A phenylalanine ends the chain of the target, a HIT domain-containing protein from Nautiliaceae, and joins nearby isoleucines in a hydrophobic patch bordered by charged side chains. The binder directed at this patch is a 122-residue nanobody. All structures and outcomes described here are computed predictions, and none has been measured experimentally.

Target sequence: MTCPLCISRNENIIYKDSFLRVILVDEIPGYIRIITQRHIKELSDLNDEEAIKITLIIKKIEKVMIEVLNPDKINIASLGNIVPHLHFHLIPRYKNDPWWPEATFCEKKREFNYPTSNLEELKQRIKDIF

Starting nanobody sequence: QVQLVESGGGSAQPGGSLRLSCAVSGSLEDITILGWFRQAPGKQRELVARIKAVIEELNYADSVKGRFTISRDNGWNTVYLQSNSLKPEDSAVYYCNVRQLVTGHPGPVDYWGQGTQVTVSS

Structure prediction before any mutation:
Amino acid sequence: MTCPLCISRNENIIYKDSFLRVILVDEIPGYIRIITQRHIKELSDLNDEEAIKITLIIKKIEKVMIEVLNPDKINIASLGNIVPHLHFHLIPRYKNDPWWPEATFCEKKREFNYPTSNLEELKQRIKDIF
Amino acid sequence: QVQLVESGGGSAQPGGSLRLSCAVSGSLEDITILGWFRQAPGKQRELVARIKAVIEELNYADSVKGRFTISRDNGWNTVYLQSNSLKPEDSAVYYCNVRQLVTGHPGPVDYWGQGTQVTVSS
């Protein structure tokens, strides 16, 4: 089966180079995904320099997300049980969001109106990191 | 705030070399670019070389490729420009530049040094 993350299809790409790409994911407003370009499975498949670089990029993107979206928390996760290609989820969380305090792959508990007017600002400020 | 102090300018003969240094001090968090620009009399300030800090990519103006090398120390406190095979057209005031993302500011902020003169005799 062809890996869906090896081929960029219908992605809202914010930044892309030979190492990684950063995309905005429509599922949750403000949800950012960082995807390695190489088909590697685990974080430990990166060399140390790559691991440091991607960790610092995650930190810098999180800072922008906090400033622009003013969430109660950012969730950072690397899963890959369904798609075993290294990627990171950066998800803005609000105390009244549909899943709080549970993870976003759990059952929804409530409705929530996400702020969406600042998504273009979010994209531009993430681009400015690079 | 970031403060920049250039040094190492001066006079050179054609074919000579100079090494410019820029001491970088202050708040060094979230620097995205470290670079050198230059401005000759009657001309606009132009990029010479830069380090894109996050991806560690180096960019050079076409006019200096193969002759100039930008580098920095491990602590990001000093940026260097090794300027070899100097030509009269390299004569200019050279400015150190740092671009930073500042909390609460909507876009990047650029900082500049006072400049250091490089003069290559004709």

Numbering is sequential along each chain and follows no antibody scheme. Initially, binder V54 rests against target I57, K60, I129 and F130, with binder T32, I55, L101 and P108 gathered around the target's last three residues. Binder D30 pairs with target K60 and K63, binder T103 hydrogen-bonds to K63, and binder E56 lies near the like-charged target E49. Each step makes substitutions in the template, meaning the best nanobody so far.

Step 1 is K52E+V54T in CDR2, where K52 grazes target F130 and V54 occupies the hydrophobic patch. The predicted effect on binding is strongly unfavorable, and the variant cannot be placed reliably on the target. Threonine may bury a hydroxyl among nonpolar groups, and glutamate may be repelled by the target's terminal carboxylate, but the two effects are not separated.

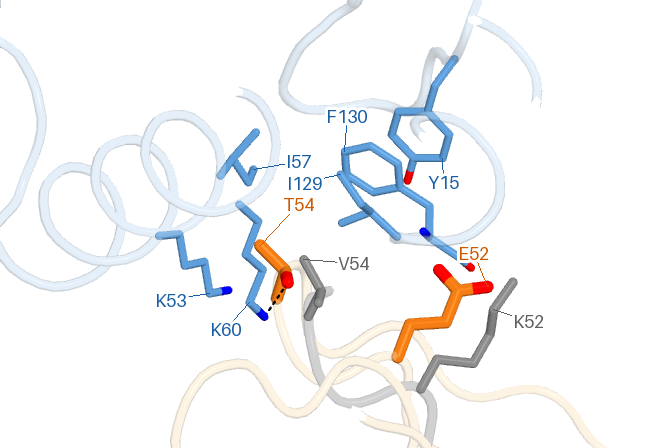
K52E+V54T near target I57, K60, I129 and F130, with old side chains in gray, new ones in orange and target residues in blue. The close-ups each come from a single predicted structure, whose polar contacts are dashed; the text goes by what most predictions agree on, which may be fewer bonds.

Step 2, L101W, replaces a CDR3 leucine lying against target D128 and I129. With this substitution, predicted binding falls sharply. No dependable binding mode emerges, perhaps because the rigid indole is too large for the space that leucine fills.

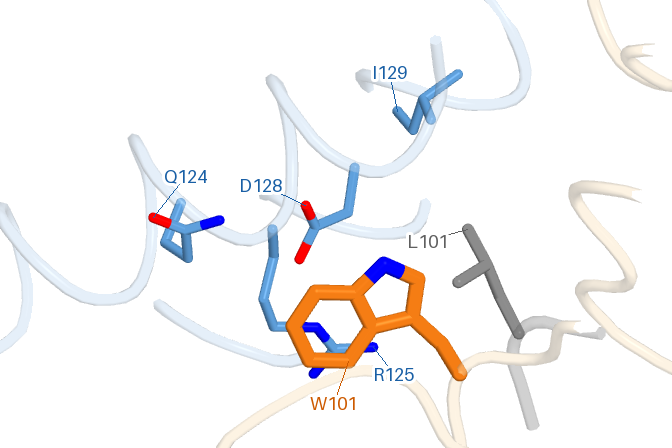
L101W beside target Q124, R125, D128 and I129.

Step 3, G104I, adds a side chain to a CDR3 glycine in marginal contact with target E67. One would expect this variant to bind far more weakly than the template. Its position on the target is uncertain. The loop may need a backbone conformation that glycine allows and a β-branched residue resists.

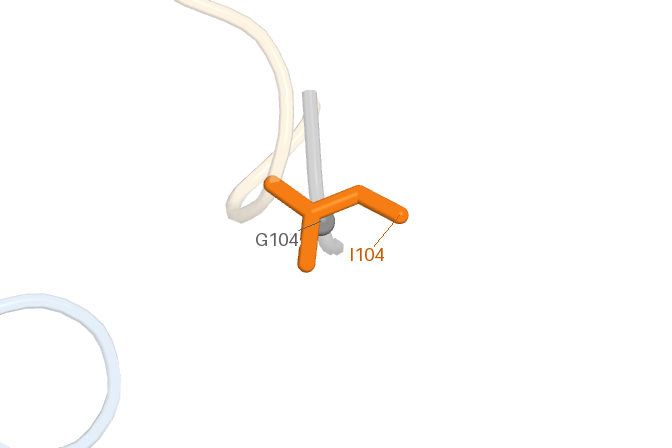
G104I laid onto the template's pose, with no target residue close enough to draw.

Step 4 is K52R+H105R. K52 only brushes target F130, as H105 in CDR3 does target R125. After these substitutions, the modelled nanobody holds the target more tightly, and it becomes the template. R52 hydrogen-bonds to the backbone of target F130, while R105 remains at the fringe of target R125. The longer reach of the guanidinium group at position 52 is a plausible cause, although either substitution could contribute.

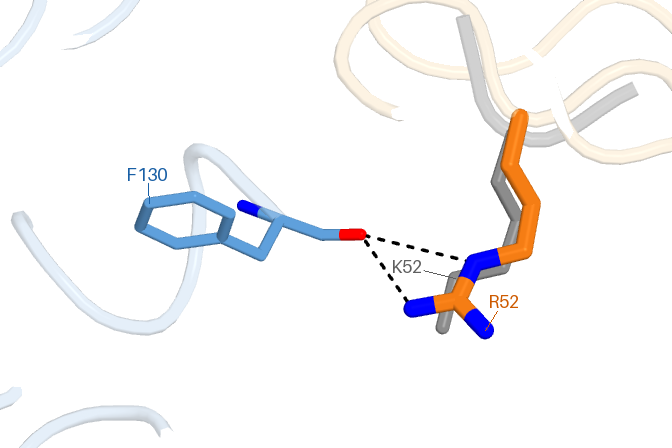
K52R beside target F130.

Step 5, L101P, again replaces the leucine covering target D128 and I129. It is expected to weaken binding greatly, and no clear complex results. Proline shortens the nonpolar reach and constrains the backbone. Together with the tryptophan result, this suggests that leucine's particular size and shape matter.

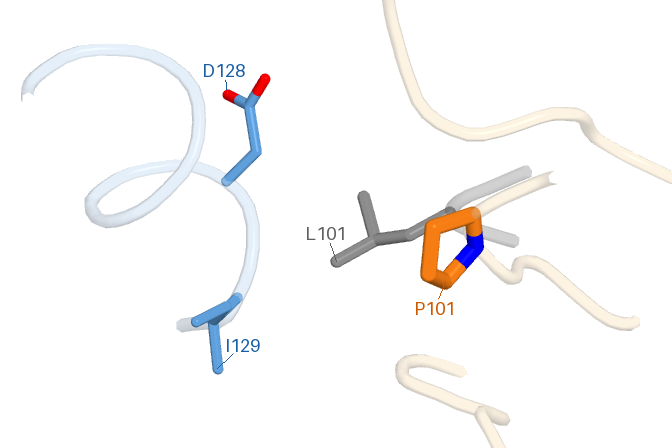
L101P beside target D128 and I129.

Step 6, D30R, reverses the charge of the CDR1 aspartate that forms salt bridges with target K60 and K63. The prediction for binding is strongly unfavorable, with no settled orientation on the target. Arginine probably exchanges attraction to both lysines for repulsion.

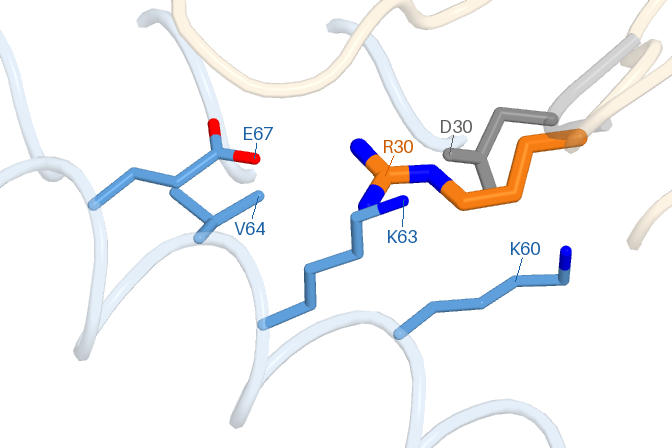
D30R laid onto the template's pose, with target K60, K63, V64 and E67.

Step 7, R52G, removes the CDR2 side chain bonded to the backbone of target F130. When it is made, computed binding drops steeply. The complex is poorly defined, consistent with the loss of a polar anchor, although added backbone flexibility may also play a part.

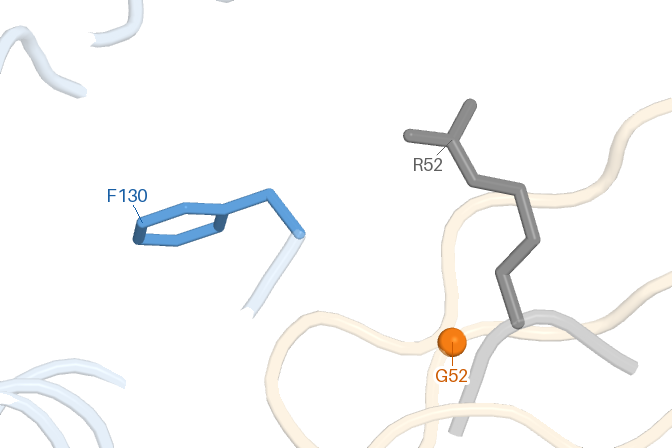
R52G beside target F130.

Step 8 is T32K+R52K. T32 in CDR1 leans on target I129, and R52 bonds to the F130 backbone. The variant would be expected to bind much more weakly than the template, and it adopts no reliable arrangement. Because the starting design docks with K52, a long, charged residue beside target I129 is a likely contributor, but T32K is not tested alone.

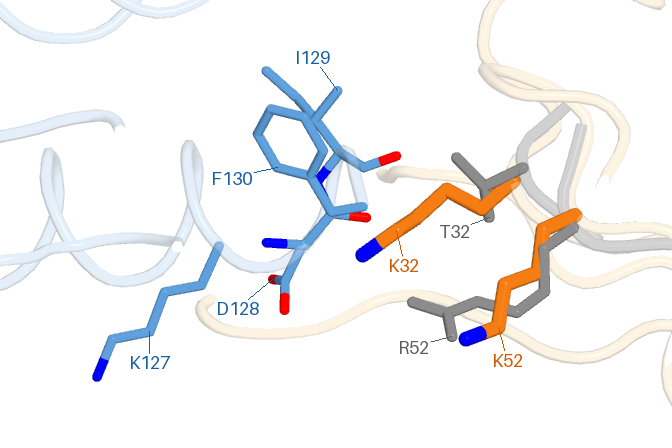
T32K+R52K laid onto the template's pose, with target K127, D128, I129 and F130.

Step 9, T103S, trims a methyl group from a CDR3 threonine that, in the current template, hydrogen-bonds to target E67. Afterward, the nanobody is predicted to hold on about as tightly as before, and the template keeps T103. Serine makes the same bond, suggesting that the methyl adds little.

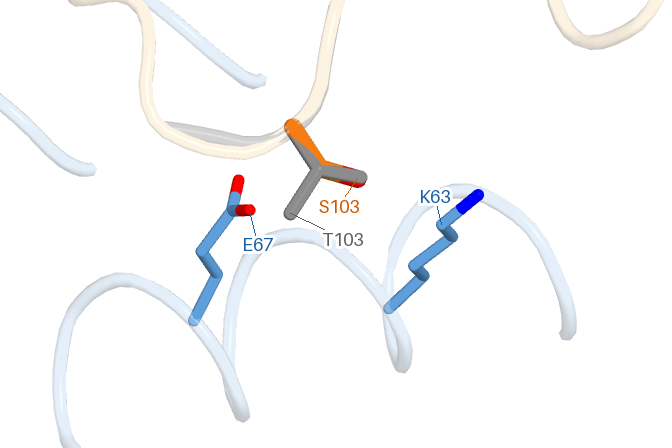
T103S beside target K63 and E67.

Step 10, A53V, enlarges a CDR2 residue with no persistent target contact. It is expected to improve binding and is carried forward. Valine makes no lasting contact either, so the contacts do not explain the gain. It might steady the loop between binder R52 and V54.

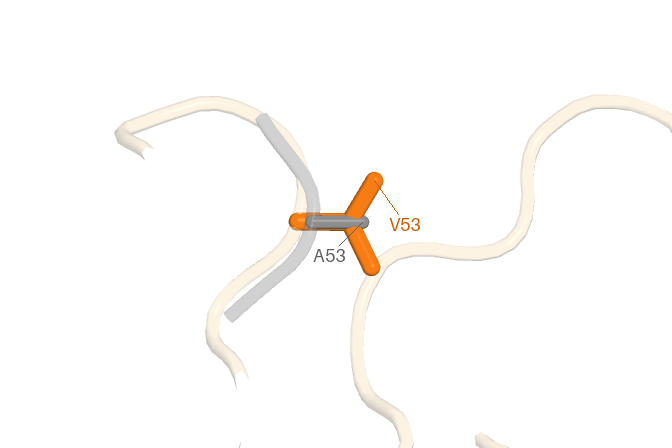
A53V, with no target residue close enough to draw.

Step 11, T32P, alters the CDR1 threonine adjoining target I129. Its computed effect on binding is strongly unfavorable, and the docking becomes uncertain. Proline removes both a hydroxyl and a backbone amide hydrogen, and may distort the loop that also presents binder D30.

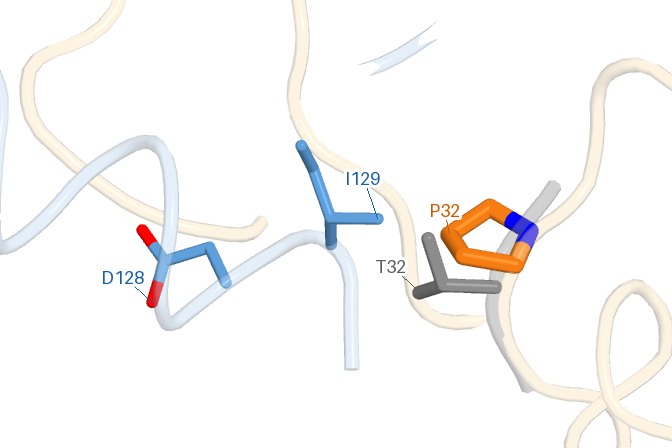
T32P laid onto the template's pose, with target D128 and I129.

Step 12 is E29I+P106R. E29 in CDR1 skims target K63, and P106 in CDR3 lightly contacts target R125 and D128. If both substitutions are made, predicted binding goes down. I29 has no stable partner, whereas R106 lies along target E121 and forms a salt bridge with it. Losing an acid near the target's lysines, or losing proline's rigidity, may outweigh that new pair.

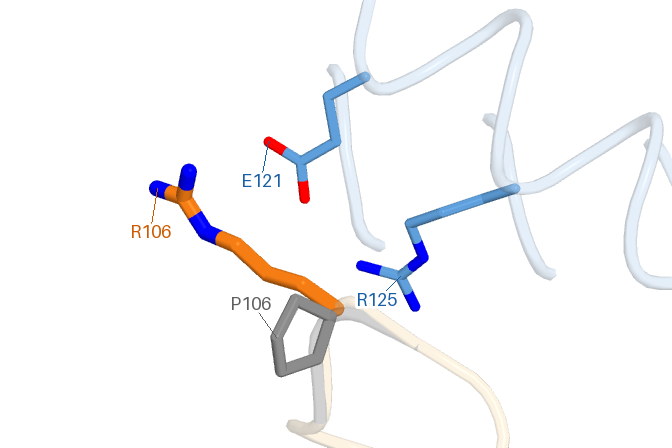
P106R beside target E121 and R125.

Step 13, R105T, shortens a CDR3 residue that only just reaches target R125. One would expect weaker binding than with the template, which retains R105. Threonine makes the same glancing contact, leaving the loss unexplained by direct interactions. The result cautions against crediting step 4 wholly to R52.

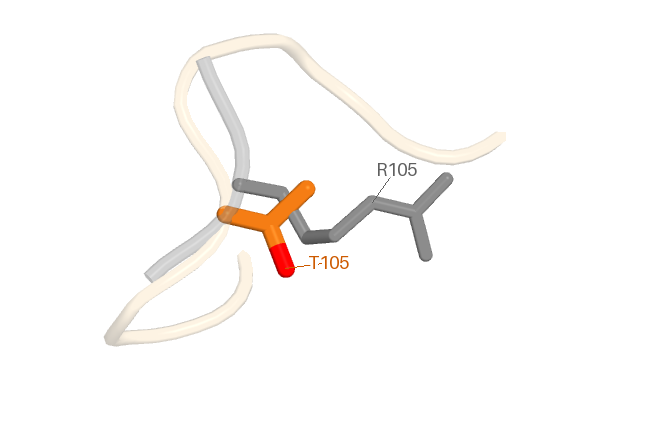
R105T, with no target residue close enough to draw.

Step 14, R52V, puts a branched nonpolar residue in place of the arginine bonded to the backbone of target F130. The modelled nanobody then holds the target far more loosely than the template does, and finds no convincing placement. Like glycine, valine cannot supply the side-chain hydrogen bond, which supports the inference that reach and donor groups matter here.

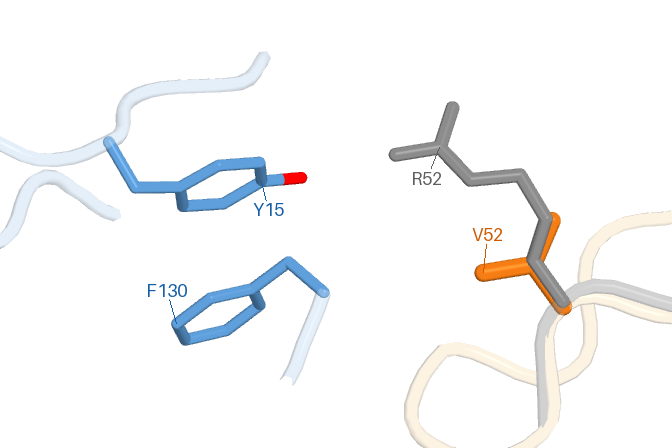
R52V laid onto the template's pose, with target Y15 and F130.

Step 15 is E29Y+I55F. E29 lies at the edge of target K63, while I55 in CDR2 sits against target F130 and hydrogen-bonds through its backbone to target K53. The pair is expected to weaken binding greatly, and the bound geometry is unresolved. Phenylalanine may crowd the patch, and the acid at position 29 is again lost, but neither effect is isolated.

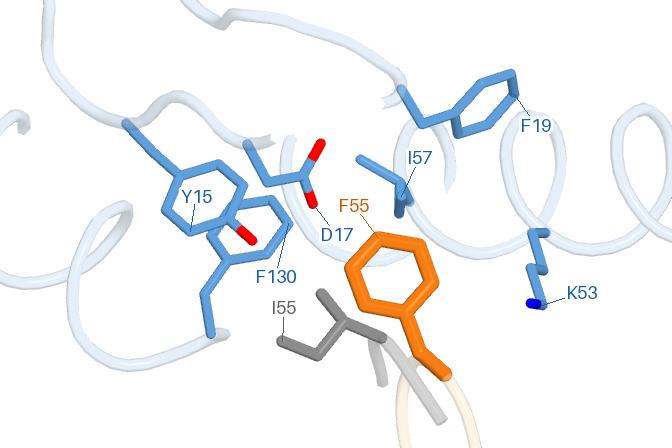
I55F among target Y15, D17, F19, K53, I57 and F130.

Step 16, G107R, replaces a CDR3 glycine in slight contact with target D128. The prediction for binding is favorable, and the substitution is kept. R107 extends along target Q124 and forms a salt bridge with D128. Arginine probably suits this exposed helix face because its long stem covers the surface while its charged tip meets the carboxylate.

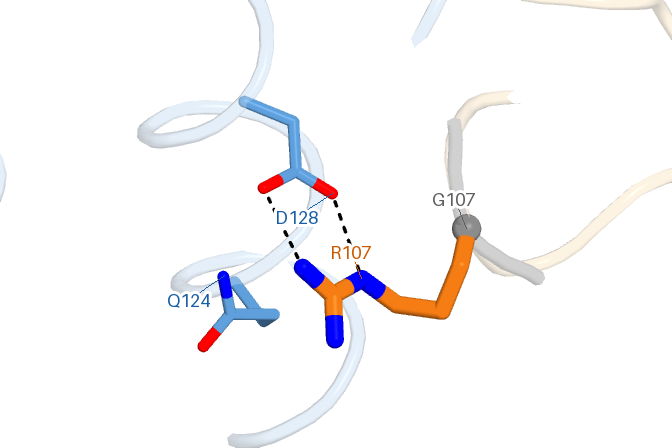
G107R beside target Q124 and D128.

The best design overall is K52R+A53V+H105R+G107R. It is predicted to bind far better than the starting nanobody, with moderate confidence in the modelled interface.

Final nanobody sequence: QVQLVESGGGSAQPGGSLRLSCAVSGSLEDITILGWFRQAPGKQRELVARIRVVIEELNYADSVKGRFTISRDNGWNTVYLQSNSLKPEDSAVYYCNVRQLVTGRPRPVDYWGQGTQVTVSS

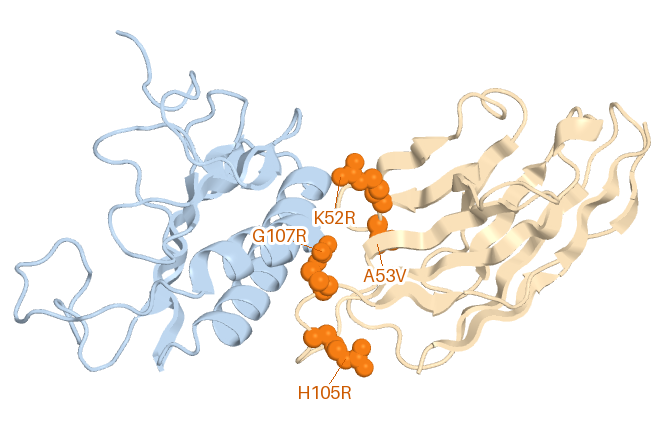
The whole final complex, with the target in pale blue, the binder in pale orange and side chains that differ from the start as orange spheres.

The predictions favor a binder that surrounds the target's C-terminus with modestly sized, largely aliphatic side chains. Binder V54 covers target I57, K60, I129 and F130, and binder I55 meets target Y15 and F130. Binder T32, L101 and P108 enclose target D128 and I129. Around this core, complementary polar groups are preferred: an acid at binder position 30 for target K60 and K63, arginine at 52 for the F130 backbone, arginine at 107 for target Q124 and D128, and either threonine or serine at 103 for target E67. Binder V53 and R105 are also favored, without a clear explanation from contacts.

The predictions argue against a positive charge at binder position 30, short side chains at 52, proline at 32 or 101, tryptophan at 101 and isoleucine in place of G104. Lysine at 32, glutamate at 52, threonine at 54, phenylalanine at 55, arginine at 106 and replacement of E29 are also suspect, although the evidence against them comes only from paired substitutions.